Designing a nanobody against ZnuC

A phenylalanine on a loop, with a glutamate on a nearby helix, marks this site on ZnuC, the ATP-binding protein of the bacterial high-affinity zinc uptake system. All structures and binding changes described here come from computer prediction rather than laboratory measurement.

Target sequence: MPEGRRSPADRAEVVAELEHVCVDFGGDRVLDQVDLRIRRGDFLGVIGPNGAGKTTLLRVLLGLVRPTCGHVRLFGQELRRFRDWHRVGYVPQKAVAFETRFPATVLEVVLSGRAGRVGAGRRFGPHDRGAAEAALRTTGLWELRDRLVGRLSVGQQQRVFIARALANEPELLLLDEPTVGVDPEGEERFYGLLRHLNRERGTTVVLVSHDVTAVAREVSQLACLNRTLFFHGPPEEALRAGTVERLYGARNLVVAHRH

Starting nanobody: EVQLVESGGRLVRTGGSLRLSCAASGFTPRILLMGWFRQAPGKEREVVAAIAPFTSSTTHASFVKGRFTISRDNAKNTVYLQMNSLKPEDTAVYYCAANPFGLMLSESDNTYWGQGTQVTVSS

Predicted structure:
Amino acid sequence: MPEGRRSPADRAEVVAELEHVCVDFGGDRVLDQVDLRIRRGDFLGVIGPNGAGKTTLLRVLLGLVRPTCGHVRLFGQELRRFRDWHRVGYVPQKAVAFETRFPATVLEVVLSGRAGRVGAGRRFGPHDRGAAEAALRTTGLWELRDRLVGRLSVGQQQRVFIARALANEPELLLLDEPTVGVDPEGEERFYGLLRHLNRERGTTVVLVSHDVTAVAREVSQLACLNRTLFFHGPPEEALRAGTVERLYGARNLVVAHRH
Amino acid sequence: EVQLVESGGRLVRTGGSLRLSCAASGFTPRILLMGWFRQAPGKEREVVAAIAPFTSSTTHASFVKGRFTISRDNAKNTVYLQMNSLKPEDTAVYYCAANPFGLMLSESDNTYWGQGTQVTVSS
Repeated sequence: MPEGRRSPADRAEVVAELEHVCVDFGGDRVLDQVDLRIRRGDFLGVIGPNGAGKTTLLRVLLGLVRPTCGHVRLFGQELRRFRDWHRVGYVPQKAVAFETRFPATVLEVVLSGRAGRVGAGRRFGPHDRGAAEAALRTTGLWELRDRLVGRLSVGQQQRVFIARALANEPELLLLDEPTVGVDPEGEERFYGLLRHLNRERGTTVVLVSHDVTAVAREVSQLACLNRTLFFHGPPEEALRAGTVERLYGARNLVVAHRH
Repeated sequence: EVQLVESGGRLVRTGGSLRLSCAASGFTPRILLMGWFRQAPGKEREVVAAIAPFTSSTTHASFVKGRFTISRDNAKNTVYLQMNSLKPEDTAVYYCAANPFGLMLSESDNTYWGQGTQVTVSS
């Protein structure tokens, strides 16, 4: 059996599960009976067009959006009872600020990721500062630690948010459209970092994106979403089956036929 | 489940003072950035002040220079806006905003908003 087929990995622990999950906003169904099992050590790409429900899926996993049907579990626990949030890291989609830029240094932002371990209102100690330093070194930001985040490039800012998420040493890392606005070199550094976290540290990674080509080259599993989950499996299988064309329509045919 | 509840808006005289409060609640107590916006009738919503709760760093819009001060109670997840030397042009609905995950407050999906509190400054 080829070692890269992940047959032994199919028996890996399920760290996040959606079971028949529905989400409705104002009568509009945004997610429709979504079934998804994320296993420890997965590098999962969730792809789909804008408005497909990708961000909603992440927000359901984060407990920020309550499903109207179905069940969600993290690490075997029902989501509404889940309290071990230090085990989950989240990197939001970079939003273009309408009117406000936050004046914080790189180190301050990354250290704030430790707030959950020290409790609300408590001071950070040597362990917290050590974890922040490690996260900054992992993301290549240690030499920029005293710089204001607002003065960094888009790609550097994204790495700051990754470092903040890493400060708690999460077992599951969720990323929402993390390469929007990032130049090609920054994007390559970003995927290199995710490969390191996944392959060398065993971090389970979930990445939502509309960029099929970049994601399909990097991930071990691909999920195709447009309100429903059309496919979940190895990316080469999705490309071969024409699943990406059905998801995005004819204008994406070039991506689907690389092989 | 992140909820923001503003309070403290009322009618005050020109030159008066007022303190607004915004209490944050929900399952994510680690709010990274909070701020105050205002919207006068017929105008776009505009930023007044923002604060990083974890460092007490603040910014204020130039039009409130020295008159308004944003602050936070570290124990209560509550942000305040102290408004002094109020002018009729400060009349607006004041909104609390929070971003639990990012460093920017915007109209995007990552920013949570309260329902607003009315401040009216009479001549």

Residues are numbered sequentially along each chain, not by an antibody scheme, and belong to the nanobody unless marked as the target's. Each mutant is made from the running best and compared with it.

1. What does P29S do in CDR1? Result: Predicted affinity is much lower, and the starting design stays. P29 has no steady contact with the target, and the mutant cannot be placed reliably, so contacts do not explain the loss. Proline restricts the backbone, so an effect on loop shape is possible.

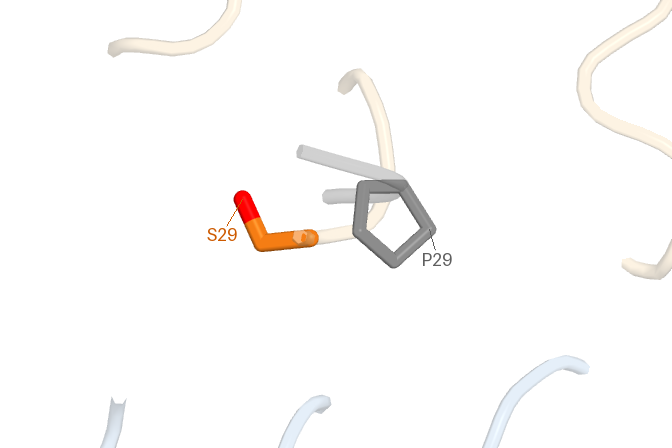
P29S laid onto the earlier design's pose, with the old side chain gray and the new one orange; target residues, blue in close-ups, are too distant to appear here. Throughout, dashed lines are the polar contacts of just the one model drawn; the description keeps to bonds found in a majority of the models.

2. How does S57R/G102T/M104R, spanning CDR2 and CDR3, fare? Result: Predicted affinity increases, and this becomes the running best. S57 only grazes target P103, whereas R57 hydrogen-bonds to that residue's backbone, lies against target F102 and forms a salt bridge with target E108. G102 has a faint contact with target F161, while T102 rests on target P92 and A95. R104 keeps methionine's contact with target A97 but not with target V96. The charge pair and threonine's added packing are plausible contributors, though this mutant cannot separate them.

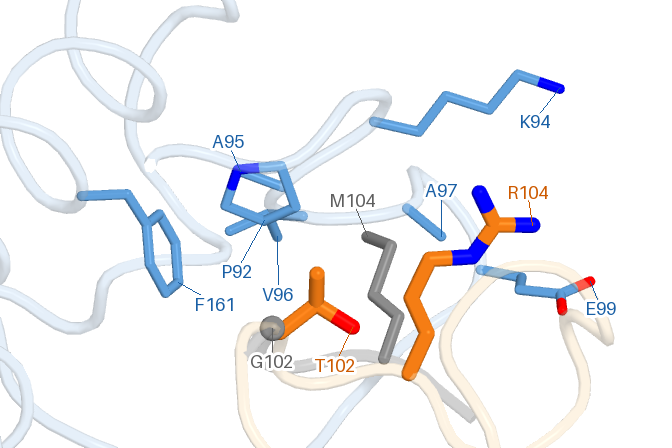
M104R and G102T, with target residues including P92, A95, V96, A97 and F161.

3. What happens with T58K in CDR2 and L103W/Y112F in CDR3? Result: Computed binding goes down sharply, and none is kept. L103 sits among target A104, V149 and F161, while T58 and Y112 merely brush target F102 and L64, respectively. The mutant has no dependable pose. Tryptophan may be too bulky for leucine's hydrophobic niche, but any of these mutations could be responsible.

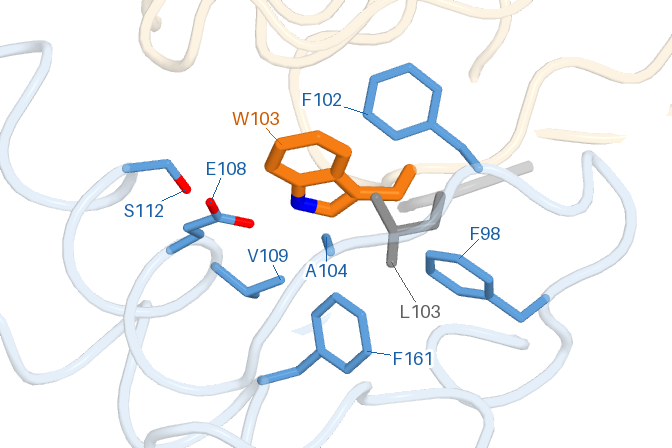
L103W, with target residues including F102, A104, V109 and F161.

4. What is the effect of S56G/R57S in CDR2? Result: The pair is expected to hurt badly, so the running best stands. Position 56 makes no lasting contact either way. S57 still touches target F102 but lacks arginine's salt bridge to target E108 and its hydrogen bond to the backbone of target P103. Serine is probably too short to make up for these, although a more flexible backbone at G56 may also matter.

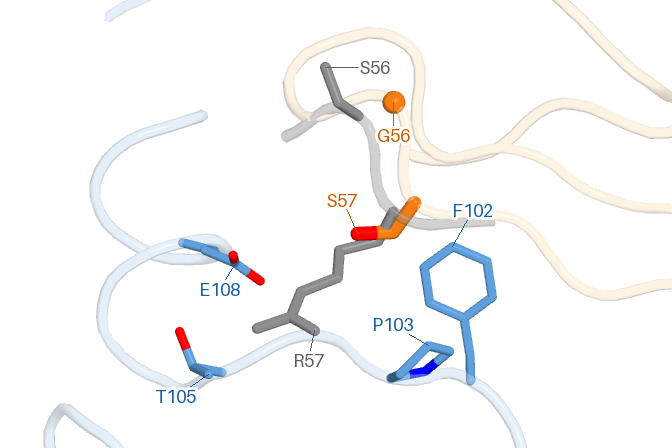
R57S and S56G, with target F102, P103, T105 and E108.

5. What does P29S do in the design carrying S57R/G102T/M104R? Result: Predicted affinity is higher, and S29 is carried forward. Neither proline nor serine holds a steady contact, so the interface offers no direct explanation. The same mutation is predicted to be very harmful in the starting design, which shows how much an outcome can depend on the rest of the sequence.

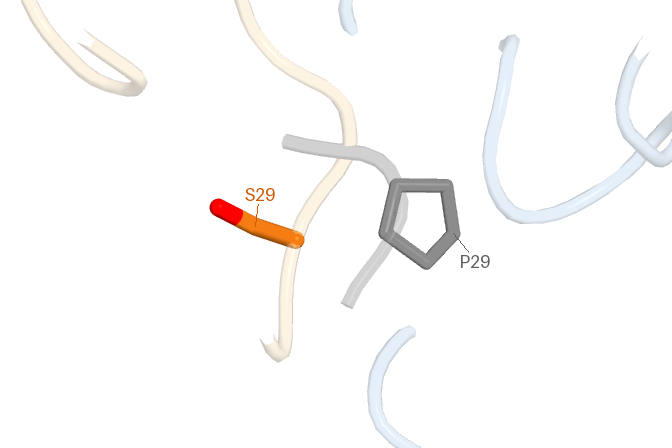
P29S with the old binder laid onto the new pose, and no target residue near enough to be drawn.

6. How does the design respond to F54S/T58A in CDR2? Result: Predicted affinity decreases, and the pair is dropped. F54 lies against S112 and A115 on a target helix, and S54 reaches only the former. A58 keeps a light touch on target F102 but loses one on target P103. Elsewhere, S106 loses its hydrogen bond to target E99. Both mutations remove nonpolar surface, and either could account for the decline.

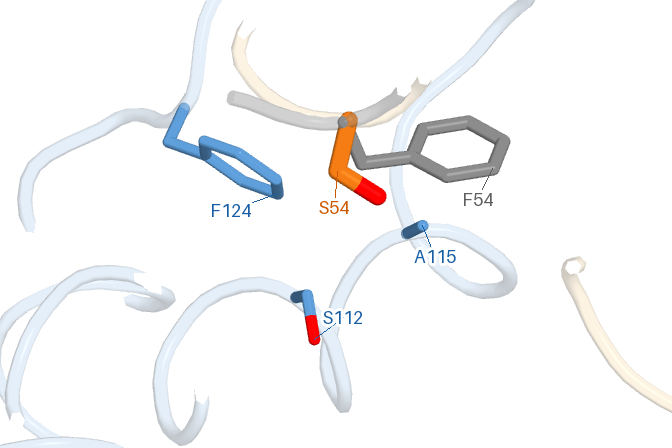
F54S, with target S112, A115 and F124.

7. What about A52I/T55S in the same loop? Result: Computed binding goes down, leaving the running best unchanged. Isoleucine contacts target F102, as alanine does, but S55 gives up threonine's packing against target E108. The contact of T59 with target P103 also disappears, as does the hydrogen bond from S106 to target E99. The larger isoleucine may nudge the loop, or the smaller serine may leave a gap.

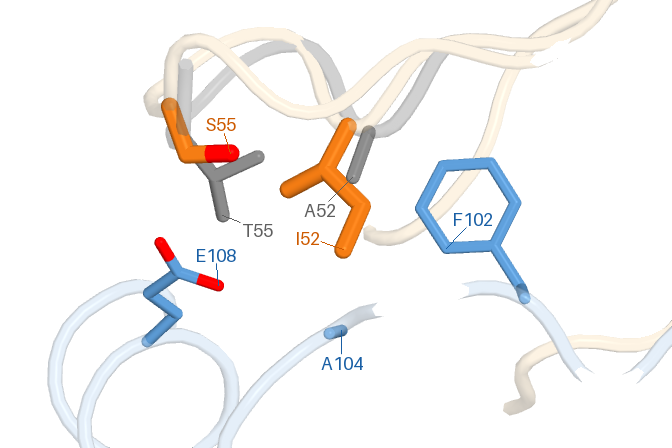
A52I and T55S, with target F102, A104 and E108.

8. What does F54S do alone? Result: It is predicted to be harmful, and F54 stays. Serine again keeps the contact with target S112 and loses the one with target A115. With no other mutation involved, the likely reading is that the aromatic ring covers a stretch of helix that a small polar side chain cannot.

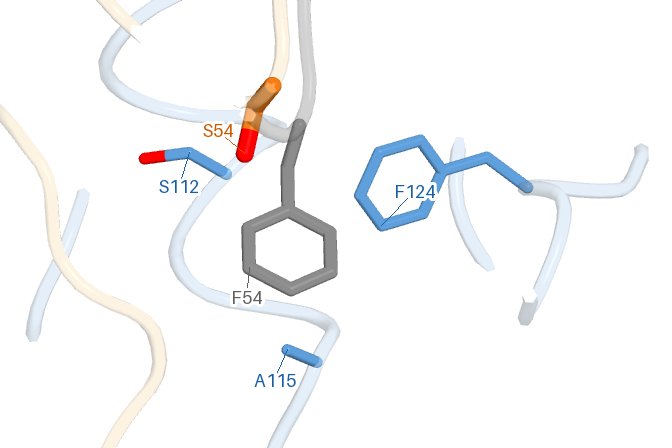
F54S as a single mutation, with target S112, A115 and F124.

9. And T55S alone? Result: Predicted affinity is lower, so T55 is retained. Threonine sits against target E108, which serine only skims, and neighboring F54 loses its contact with target A115. Both side chains carry a hydroxyl, so threonine's methyl group probably helps seat this part of CDR2.

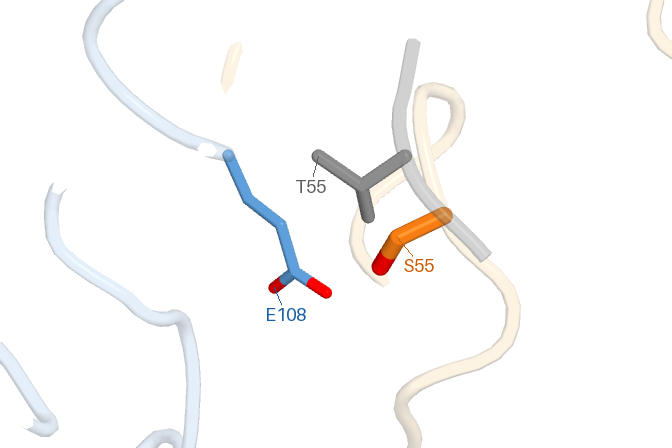
T55S, with target E108.

10. What comes of R30Q/S106D, in CDR1 and CDR3? Result: Computed binding goes up, giving a new running best. R30 contacts target A115 and A120 and hydrogen-bonds to the backbone of the former. Q30 instead rests on target A115 and G116, and keeps the hydrogen bond from its own backbone to target R164. D106 has no steady contact, whereas S106 bonds to target E99. Losing hydrogen bonds does not explain a gain. Less positive charge near target R164 might help, but neither mutation is tested alone.

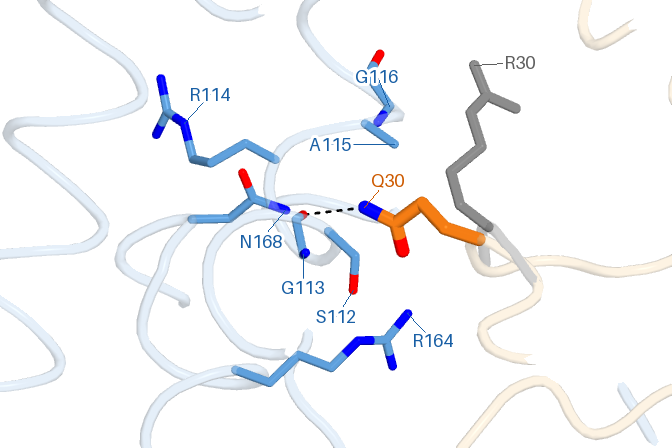
R30Q, with target residues including A115, G116, R164 and N168.

11. How does T58A in CDR2 fare by itself? Result: It is expected to hurt and is not adopted. Threonine and alanine both make only glancing contact with target F102, so the contacts leave this unexplained. The branched threonine may support the local backbone beside R57.

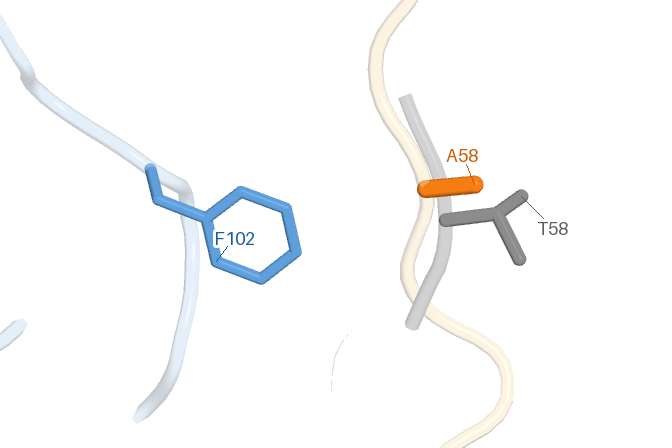
T58A, with target F102.

12. What does L33Y/N110R do, in CDR1 and CDR3? Result: Predicted affinity decreases steeply, and the running best holds. L33 lies against target F102, while N110 hydrogen-bonds to target R59 and the backbone of target Q93. No trustworthy arrangement emerges for the mutant. Tyrosine could crowd the target's phenylalanine, and arginine could be repelled by target R59, but their effects cannot be told apart.

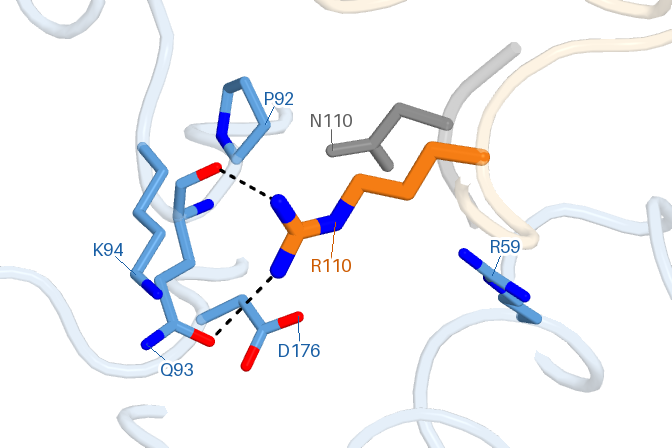
N110R, with target R59, P92, Q93, K94 and D176.

13. What follows from L33Q/L103R in those same loops? Result: The pair is predicted to be very harmful and is set aside. In the running best, L33 meets target F102, and L103 nestles among target T100, A104, V109, V149 and F161. The mutant's position on the target is uncertain. Burying an amide or a charge against these largely nonpolar surfaces is probably costly, though neither mutation can be singled out.

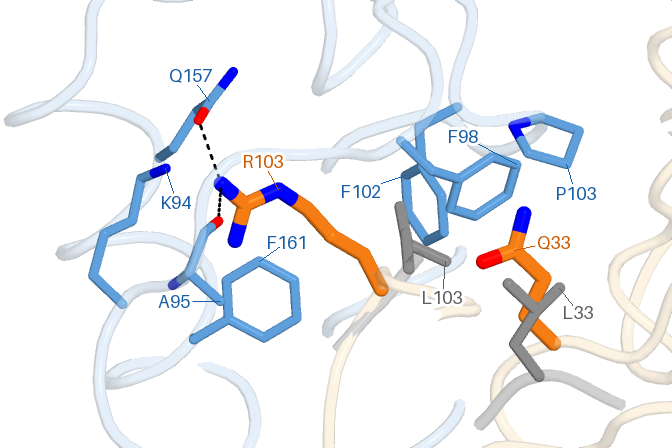
L103R and L33Q, with target residues including F98, F102 and F161.

14. What is the effect of Y112R at the end of CDR3? Result: Predicted affinity is far lower, and Y112 remains. Either side chain only brushes target L64. The clearer change is in CDR1, where T28 loses its hydrogen bond to the backbone of target L62 and its packing against target G63 and W85. Tyrosine may therefore act indirectly, by holding the nanobody's loops in position.

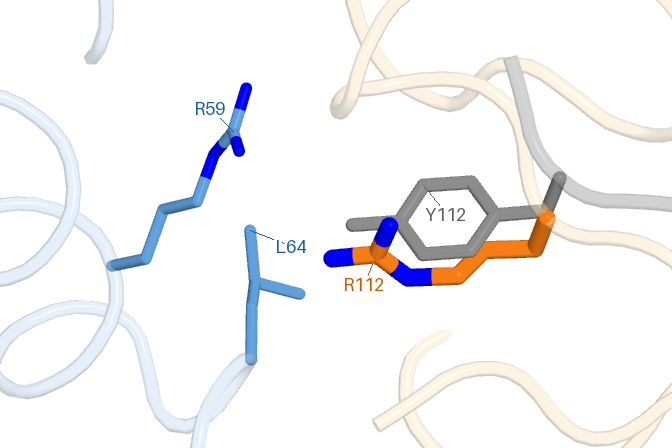
Y112R, with target R59 and L64.

15. What happens with L103G in CDR3? Result: Computed binding goes down a long way, so leucine is kept. Glycine makes a backbone-to-backbone hydrogen bond with target E99 but forfeits the packing against target T100, A104, V109, V149 and F161. Other contacts shift, with A50 and A52 leaving target F102 and L32 meeting it. The new contacts apparently cannot replace a side chain that fills the hydrophobic pocket.

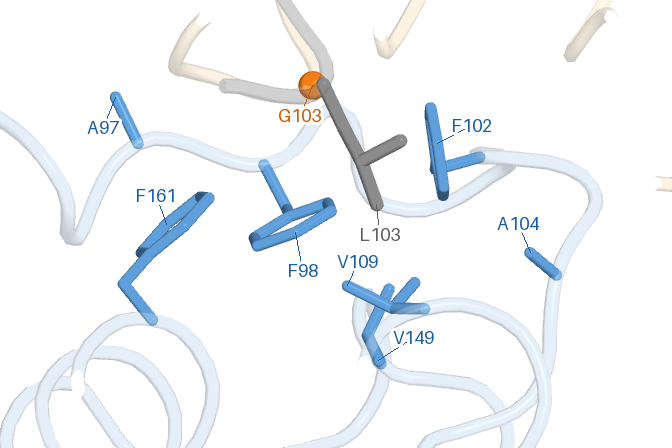
L103G, with target residues including A104, V109, V149 and F161.

16. How does R57N in CDR2 turn out? Result: Predicted affinity decreases greatly, and R57 stays. Asparagine preserves the contact with target F102 and the hydrogen bond to the backbone of target P103. At target E108, however, a hydrogen bond replaces arginine's salt bridge and packing. F54 also shifts from target A115 to target E108 and V109. Together with the mutant containing R57S, this suggests that arginine's charge and reach matter beyond hydrogen bonding alone.

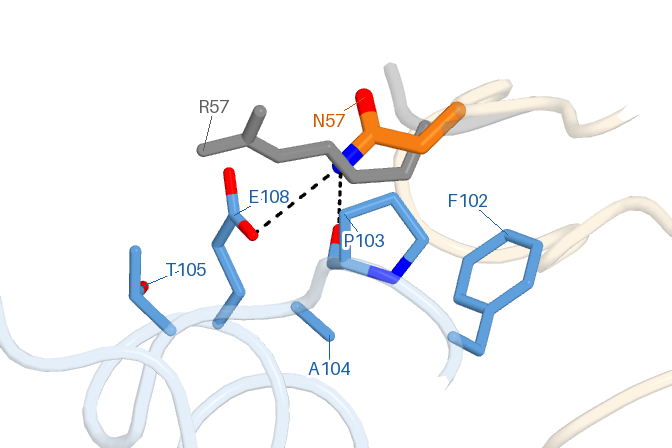
R57N, with target F102, P103, A104, T105 and E108.

The best design overall is mutant 10, which carries P29S/R30Q/S57R/G102T/M104R/S106D. Its predicted affinity is much higher than that of the starting nanobody, and its interface is modelled with confidence.

Final sequence: EVQLVESGGRLVRTGGSLRLSCAASGFTSQILLMGWFRQAPGKEREVVAAIAPFTSRTTHASFVKGRFTISRDNAKNTVYLQMNSLKPEDTAVYYCAANPFTLRLDESDNTYWGQGTQVTVSS

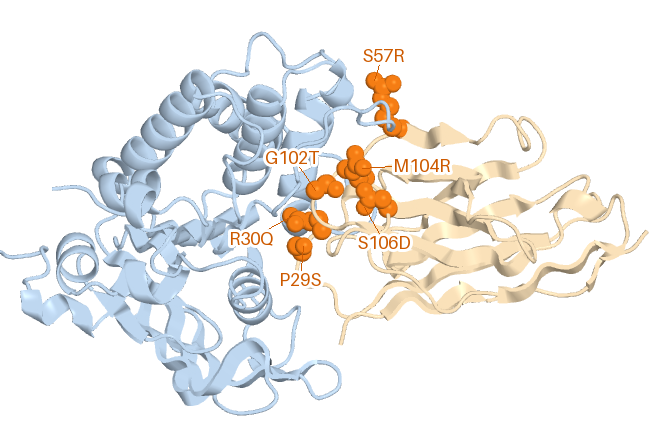
The whole final complex, with the target pale blue, the binder pale orange and side chains that differ from the start as orange spheres.

What does ZnuC want from a binder? The predictions favor a hydrophobic center with a charge pair beside it. They prefer leucine at position 103, in the pocket lined by target A104, V109, V149 and F161, and arginine at 57, reaching target E108. L33, A50, A52, R57 and T59 gather around target F102, while an aromatic ring at 54 and threonine at 55 suit the adjoining helix.

Around this center, the favored design sets F101 against target L64, Y90 and P92, and T102 against target P92 and A95. The neutral polar residues T28 and N110 supply hydrogen bonds. T58 and Y112 are preferred despite scant contact, and S29 is expected to help only in a suitable background.

The predictions argue against removing the side chain at 103, putting a shorter neutral residue at 57, trimming 54, 55 or 58, and placing arginine at 112. Tryptophan or arginine at 103, tyrosine or glutamine at 33, and arginine at 110 also look unfavorable, although that evidence comes only from combined mutations.